# Mutations at the interface of a nanobody and an RCK C-terminal domain-containing protein

The target is an RCK C-terminal domain-containing protein from unclassified Synechococcaceae.

Target sequence: MKDIAPVTMQVWIQPHSLYAGKRLSDIPLPEGCYLLGLVRDHRLLEDNSDLEIEINDYILAVALDPTHTAHLDSVLKRIEKHIEMTGAE

Starting nanobody, numbered sequentially: DVQLVESGGGVVQPGGSLRLSCVASGYSVSEMMLGWYRQAPGKEREKVAHIVNASITDYADSAKGRFTISRDESKNTVYLQMNSLRPEDTAAYYCRARDFTTGEIYWGQGTLVTVSS

Structure prediction before any mutation:
């Protein structure tokens, strides 16, 4: 039986990603979206122990309802706005 | 609940090929991270391969270039094509499924692969 297939994705953790140095559990996932783990150094690391996210990891996630894919992608691609937040000091 | 039934194991000469199959029931393979693990006598069970979809696969170093994991959603089945088999590939091979939503892990009963001359 095939109705709507889940959409899985890998999202690159950029140098200024909001999530660099955070745990997978810190990601505020949209409803119906789940983390599967990380891809690091071409290896899949499953989310068995609340992995710490590093720059250049790829977050492996799934949207069970494809209509949530764009929201999931945008959440995972959030970056720190340190330039705007640091001001003139 | 999810049930996984492996088949395709057997005795093969070095350099031979086998295709393992794992038929899932109770849940769709499209909603799981699927994999193959193996355990040789006296050793710990080790990952051989994982598949999330056709574009996202992962292989143990010992399997790269020789083994291919794939799935067929219409048959609710995951496969392991094993080529260029070596005696050190002798093991019980287990199908594994991890539910995307709950993270629950299901195991098959295993199928024995013996590579000997």
């Amino acid at each position: 039986m095939k109705d709507i297939a889940p959409v899985t994705m890998q999202v690159w953790i950029q140098p200024h990603s909001l999530y660099a140095g955070k745990r997978l559990s810190d990601i505020p996932l949209p409803e119906g979206c789940y983390l599967l783990g990380l891809v690091r150094d071409h290896r899949l690391l499953e989310d068995n122990s609340d992995l710490e996210i590093e720059i250049n990891d790829y977050i492996l996630a799934v949207a069970l309802d494809p209509t949530h894919t764009a929201h999931l992608d945008s959440v995972l691609k959030r970056i720190e706005k340190h330039i705007e937040m640091t001001g003139a000091e | 609940d999810v049930q996984l039934v492996e088949s395709g194991g057997g005795v093969v000469q070095p350099g031979g090929s086998l295709r393992l199959s794992c038929v899932a029931s109770g849940y769709s393979v499209s909603e799981m991270m699927l994999g193959w693990y193996r355990q040789a006598p006296g050793k710990e069970r080790e990952k051989v391969a994982h598949i999330v979809n056709a574009s996202i696969t992962d292989y143990a170093d010992s399997a790269k270039g020789r083994f291919t994991i794939s799935r067929d959603e219409s048959k609710n089945t995951v496969y392991l094509q094993m080529n260029s088999l070596r005696p050190e590939d002798t093991a019980a091979y287990y199908c594994r499924a991890r539910d995307f939503t709950t993270g629950e892990i299901y195991w098959g009963q295993g199928t024995l692969v013996t590579v000997s001359s």

All structures and binding effects here are computed, and none of these nanobodies has been made or assayed.

## CDR3 and CDR1

Round 1 combines Thr101Asp and Gly103Lys in CDR3. Thr101 rests against target Tyr34 and Leu64, while Gly103 has no lasting contact. Predicted binding is stronger, and the double mutant becomes the incumbent. Asp101 leaves Leu64 but keeps its packing on Tyr34 and adds a hydrogen bond to it, and Lys103 hydrogen-bonds to the backbone of target Leu35. Either polar contact could account for the gain.

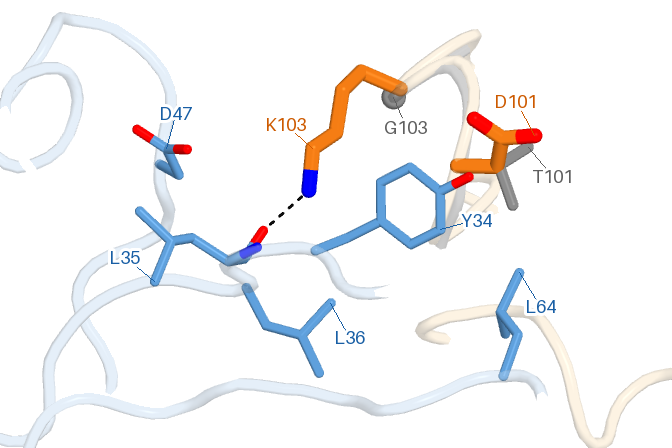
Thr101Asp and Gly103Lys near target Tyr34, Leu35 and Leu64, with old side chains in gray, new ones in orange and target residues in blue. In every panel, a dashed line is a polar contact in that particular model; the discussion ignores those that don't recur across predictions.

Round 2 pairs Ser30Ile in CDR1 with the reversion Lys103Gly. Ser30 grazes target Pro6, and Lys103 bonds to the target's Leu35 backbone. The pair is computed to be unfavorable and is dropped. Ile30 packs against Pro6, but the Leu35 bond disappears, and binder Asp101 trades its hydrogen bond to target Tyr34 for contact with Leu64. The lost polar contacts probably outweigh the added packing.

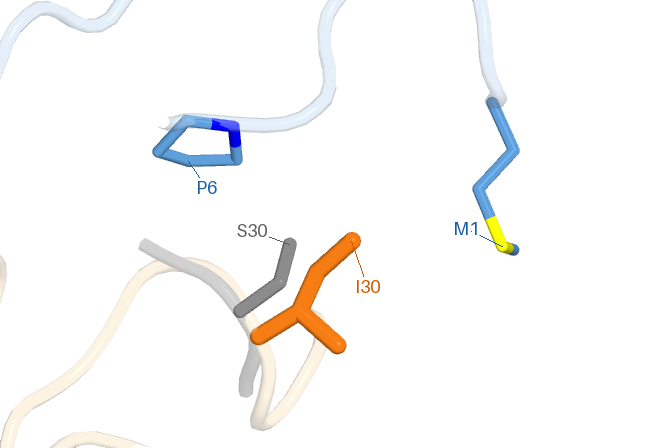
Ser30Ile beside target Met1 and Pro6.

## The strands bearing target Glu46 and Thr8

Round 3 makes Arg96His in CDR3, replacing a residue that forms a salt bridge with target Glu46. Predicted binding is much weaker, and the variant cannot be placed reliably on the target. Histidine is shorter than arginine and mostly neutral, so it presumably cannot sustain the ion pair.

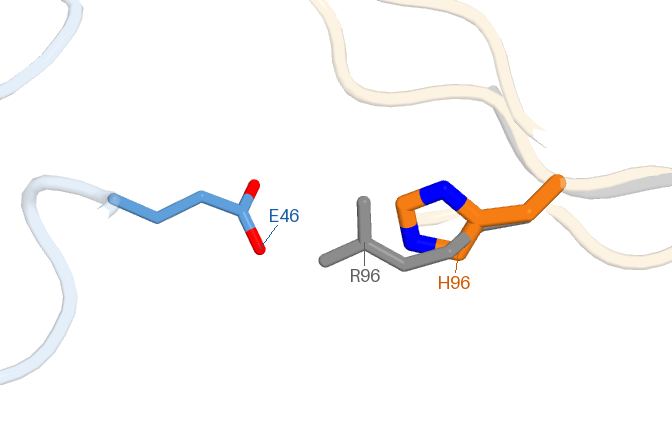
Arg96His near target Glu46, with the variant superimposed on the incumbent's pose.

Round 4 introduces Asn53His in CDR2, where the incumbent's asparagine lightly touches target Thr8. The mutation is computed to be strongly unfavorable. His53 nevertheless packs on Thr8 and hydrogen-bonds to the backbone of target Pro6, and binder Met33 gains contact with target Leu36. These added contacts do not explain the result.

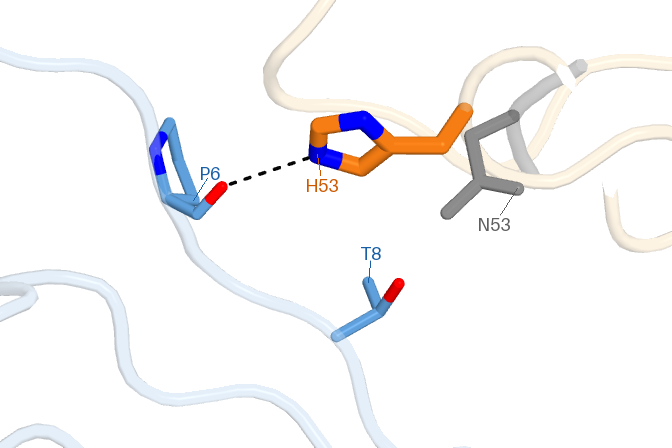
Asn53His beside target Pro6 and Thr8.

Round 5 tests Met33Phe in CDR1, at a residue lying against target Leu44 and Glu46. Binding is predicted to be far weaker. Phe33 keeps both neighbors and reaches target Leu36, while binder His50 loses its packing on Glu46 and binder Arg98 gains some. A rigid ring may disturb a closely fitted region to which flexible methionine can adapt.

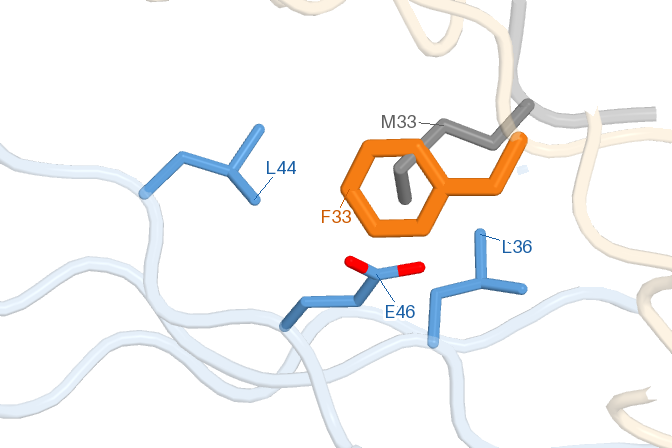
Met33Phe among target Leu36, Leu44 and Glu46.

Round 6 combines Ser30Thr, at the edge of target Pro6, with Arg96Pro, at the salt bridge to target Glu46. The combination is computed to be highly unfavorable, so the round 1 design remains the incumbent. No dependable pose emerges. Proline removes the charge and constrains the backbone, making it the likelier cause, although the two mutations are not separated.

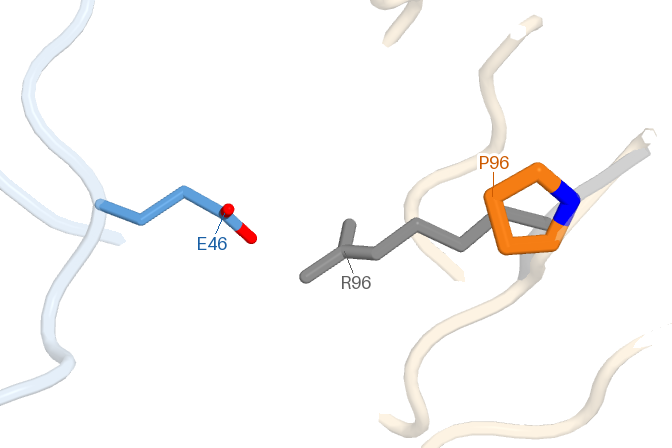
Arg96Pro near target Glu46, with the variant overlaid on the incumbent's pose.

## The target's Pro6 loop, Arg43 and Tyr34

Round 7 brings together Ser30Ile and the CDR3 mutation Asp99Val. Ser30 only brushes target Pro6, and Asp99 has no stable partner on the target. Predicted binding is stronger, and both mutations are carried forward. Ile30 covers target Ala5 and Pro6, whereas Val99 still makes no steady contact. Binder Asp101 again exchanges its hydrogen bond to target Tyr34 for packing on Leu64, and binder Val52 and Ile56 lose contact with target Thr8 and Gln10, respectively.

Isoleucine plausibly suits this nonpolar loop, though Val99 could contribute by shaping CDR3. Because Ile30 also appears in round 2, the loss there more likely stems from removing Lys103.

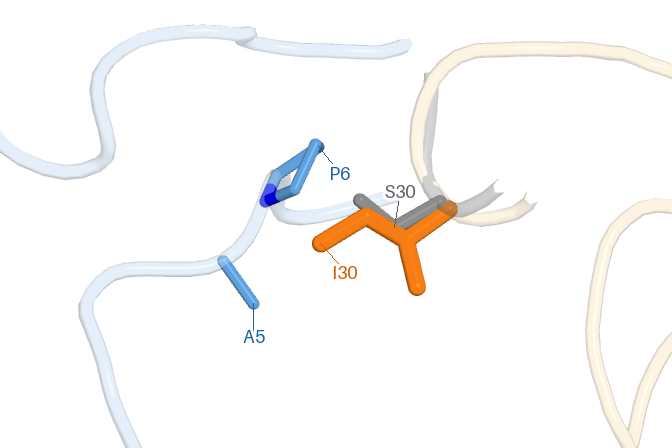
Ser30Ile beside target Ala5 and Pro6.

Round 8 makes Asp58Ile in CDR2 and Lys103Tyr. Asp58 packs against target Arg43 and Leu44, with a salt bridge to the former and a hydrogen bond to the latter's backbone. Lys103 bonds to the target's Leu35 backbone and, in this incumbent, also pairs with target Asp47. The variant has much weaker predicted binding.

Ile58 lies against target Val39, Arg43 and Leu44, and Tyr103 keeps the Leu35 bond while touching target Tyr34. Both salt bridges and the Leu44 hydrogen bond are gone, however, and among other shifts binder Arg98 loses its bond to the Asp47 backbone. Extra packing appears to be a poor substitute for complementary charge here.

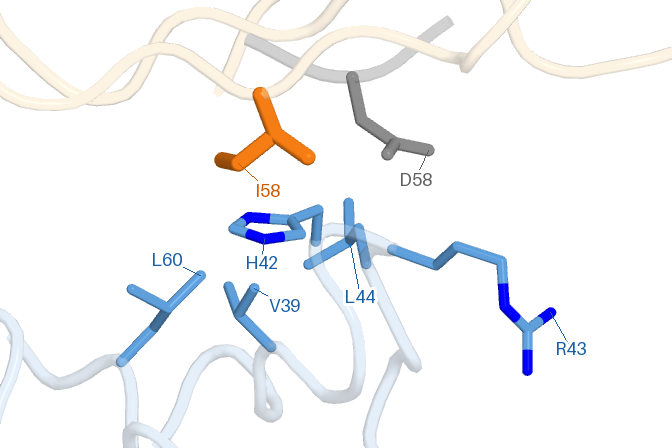
Asp58Ile near target Val39, Arg43 and Leu44.

Round 9 combines Asp101Leu with Lys103Trp. Asp101 sits against target Tyr34 and Leu64, and Lys103 engages target Leu35 and Asp47. The change is computed to be very unfavorable, and the modelled complex is too uncertain to assign contacts. Loss of the lysine's charge, shared with round 8, is one possible cause, and crowding by two bulky hydrophobic side chains is another.

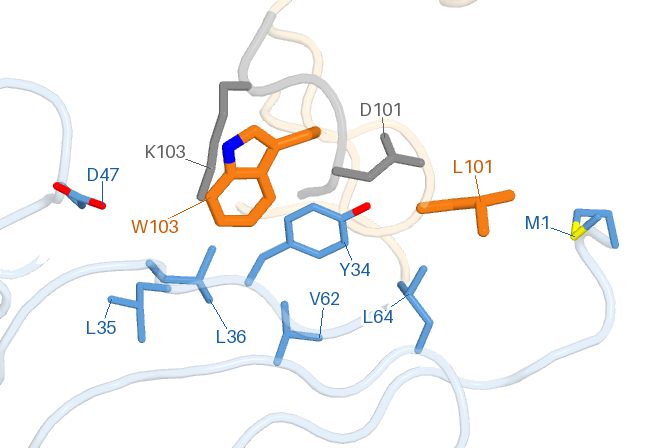
Asp101Leu and Lys103Trp with target residues including Tyr34, Leu35, Asp47 and Leu64.

Round 10 introduces Glu31Phe in CDR1, where the glutamate makes only marginal contact with target Pro6. It is computed to be favorable and joins the incumbent. Phe31 packs on Pro6, with no contact changes elsewhere. Aromatic rings often stack well against proline, which is the likely basis of this single mutation's effect.

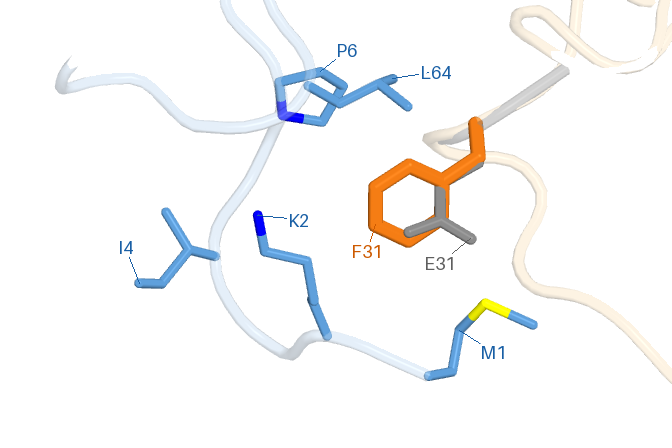
Glu31Phe near target Ile4, Pro6 and Leu64.

## Target Glu46 and the nonpolar surface around Val62

Round 11 tests Arg96Ser at the salt bridge to target Glu46. Predicted binding is far weaker. Ser96 makes no sustained contact, and binder Lys103 loses its salt bridge to target Asp47. Binder Tyr37 and His50 now hydrogen-bond to Glu46, and binder Lys47 to the backbone of target Leu44, but these bonds apparently cannot replace the ion pairs.

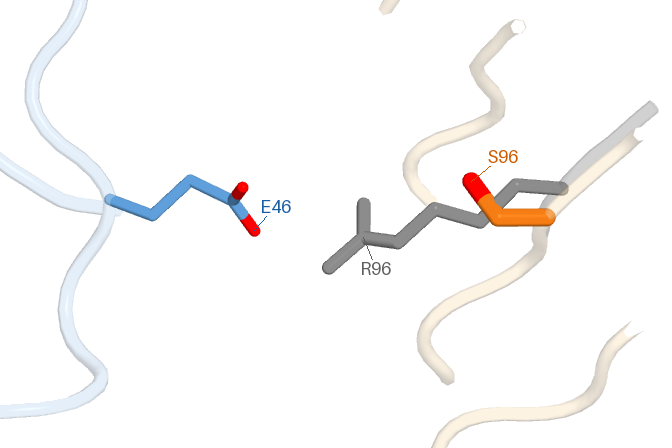
Arg96Ser near target Glu46.

Round 12 pairs Phe31Val with Phe100Lys. Phe31 rests on target Pro6, and Phe100 in CDR3 lies across target Leu36, Val62 and Leu64. Together the mutations are computed to be strongly unfavorable. Val31 has no persistent contact, Lys100 merely skims target Tyr34, and the nanobody shifts position. Binder Met32 moves onto Leu36 and Val62, while binder Ile30 leaves Pro6 and binder Asn53 loses the hydrogen bond it makes to target Thr8 in the incumbent. A charged side chain is probably ill suited to this hydrophobic patch, but losing the ring at position 31 may also contribute.

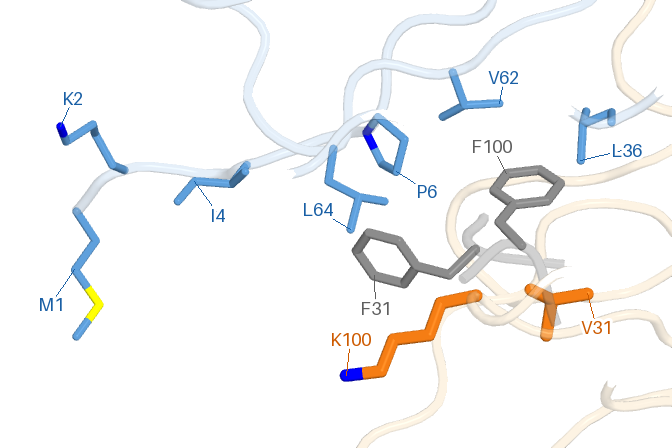
Phe31Val and Phe100Lys with target Pro6, Leu36, Val62 and Leu64.

Round 13 combines Phe31Leu and Arg96Asn, changing the partners of target Pro6 and Glu46, respectively. Binding is predicted to be much weaker. Leu31 still packs on Pro6, but Asn96 has no steady hold on the target, and binder His50 picks up a hydrogen bond to Glu46. The resemblance to round 11 points to the missing salt bridge.

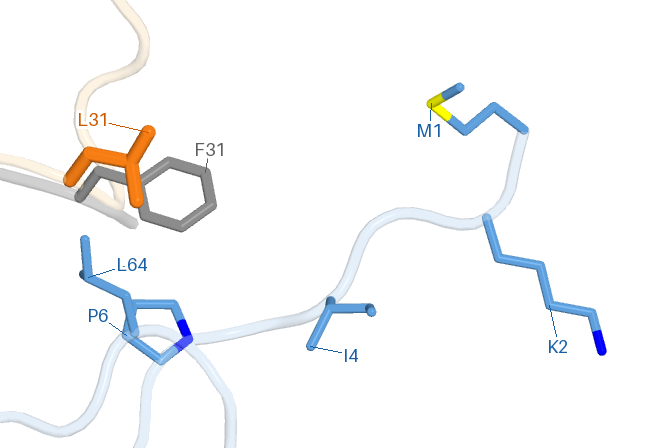
Phe31Leu near target Ile4, Pro6 and Leu64.

Round 14 alters the same two contacts with Phe31Leu and Arg96Tyr. Predicted binding is weaker than the incumbent's, though by less than in round 13. Leu31 stays on target Pro6, Tyr96 packs against and hydrogen-bonds to target Glu46, and binder Lys47 bonds to the target's Leu44 backbone. The variants in these two rounds differ only at position 96, so tyrosine fares better there than asparagine, probably because it is long enough to reach the carboxylate.

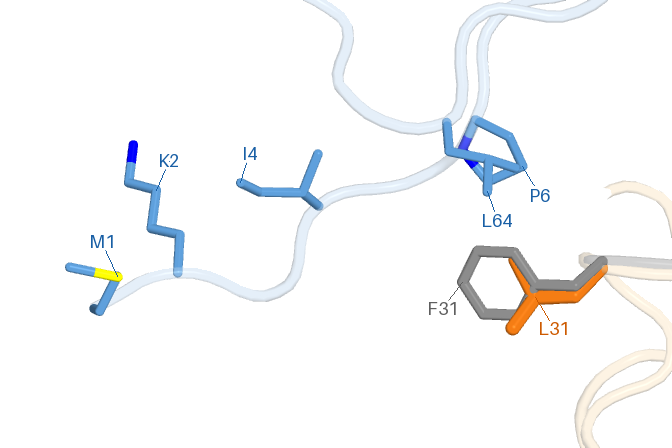
Phe31Leu with target residues including Lys2, Ile4 and Pro6.

## CDR2 and CDR1

Round 15 makes His50Phe and Ile56Arg in CDR2. His50 contacts target Glu46, and Ile56 contacts target Leu60. The pair is computed to be unfavorable and is not retained. Both contacts survive, Arg56 adds a hydrogen bond to target Gln10, and binder Met33 and Phe100 gain packing on target Leu36 and Pro6, respectively. The contacts offer no clear explanation, although a wholly nonpolar ring may be a poor neighbor for Glu46.

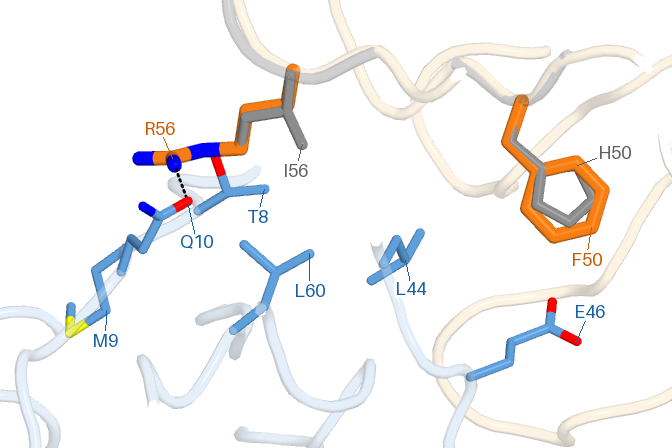
His50Phe and Ile56Arg near target Gln10, Glu46 and Leu60.

Round 16 combines Gly26Phe and Phe31Tyr in CDR1. Gly26 has no regular contact with the target, and Phe31 lies on target Pro6. Predicted binding is essentially unchanged, and the incumbent stays. Phe26 likewise finds no partner, while Tyr31 preserves the Pro6 packing, suggesting that either aromatic ring can serve. A close approach between like charges, binder Lys64 and target Arg43, disappears without evident net benefit.

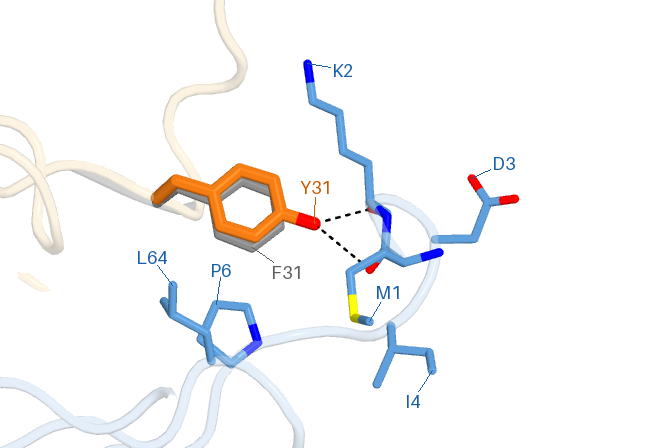
Phe31Tyr near target Ile4, Pro6 and Leu64.

## The whole interface

The best design is the incumbent from round 10, carrying Ser30Ile, Glu31Phe, Asp99Val, Thr101Asp and Gly103Lys. Its predicted binding is much stronger than the starting nanobody's, and its interface is modelled with confidence.

Final sequence: DVQLVESGGGVVQPGGSLRLSCVASGYSVIFMMLGWYRQAPGKEREKVAHIVNASITDYADSAKGRFTISRDESKNTVYLQMNSLRPEDTAAYYCRARVFDTKEIYWGQGTLVTVSS

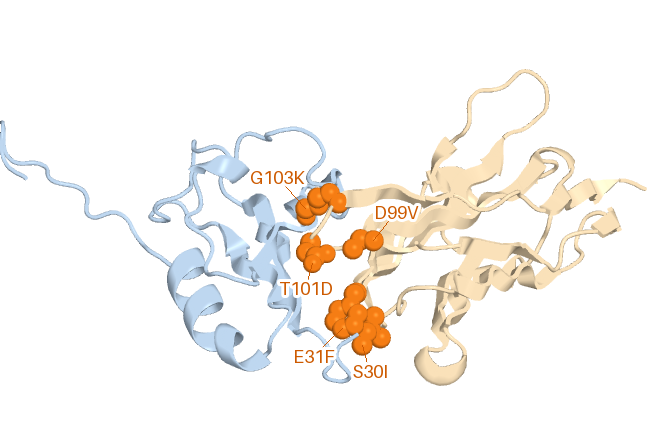
The final complex, with the target in pale blue, the binder in pale orange and side chains that differ from the start as orange spheres.

The predictions favor complementary charges along the target segment from Arg43 to Asp47. The clearest preference is for binder Arg96 opposite target Glu46, since every variant lacking it is computed to bind more weakly. Binder Arg98 also pairs with Glu46 but is never varied. Binder Asp58 opposite target Arg43 and binder Lys103 opposite target Asp47 also appear worth keeping, although that evidence comes from paired mutations.

On the target's nonpolar surfaces, the predictions favor an aromatic residue at binder position 31 against Pro6, probably with isoleucine at 30 over Ala5 and Pro6, and phenylalanine at 100 across Leu36, Val62 and Leu64. Binder Asp101 sits alongside, on target Tyr34 and Leu64, with its own contribution unresolved. Methionine is preferred to phenylalanine at binder position 33, and asparagine to histidine at 53. The changes to avoid are trading salt bridges for packing or hydrogen bonds, placing charge on the hydrophobic patch, and enlarging side chains merely to add contacts, which can accompany much weaker predicted binding.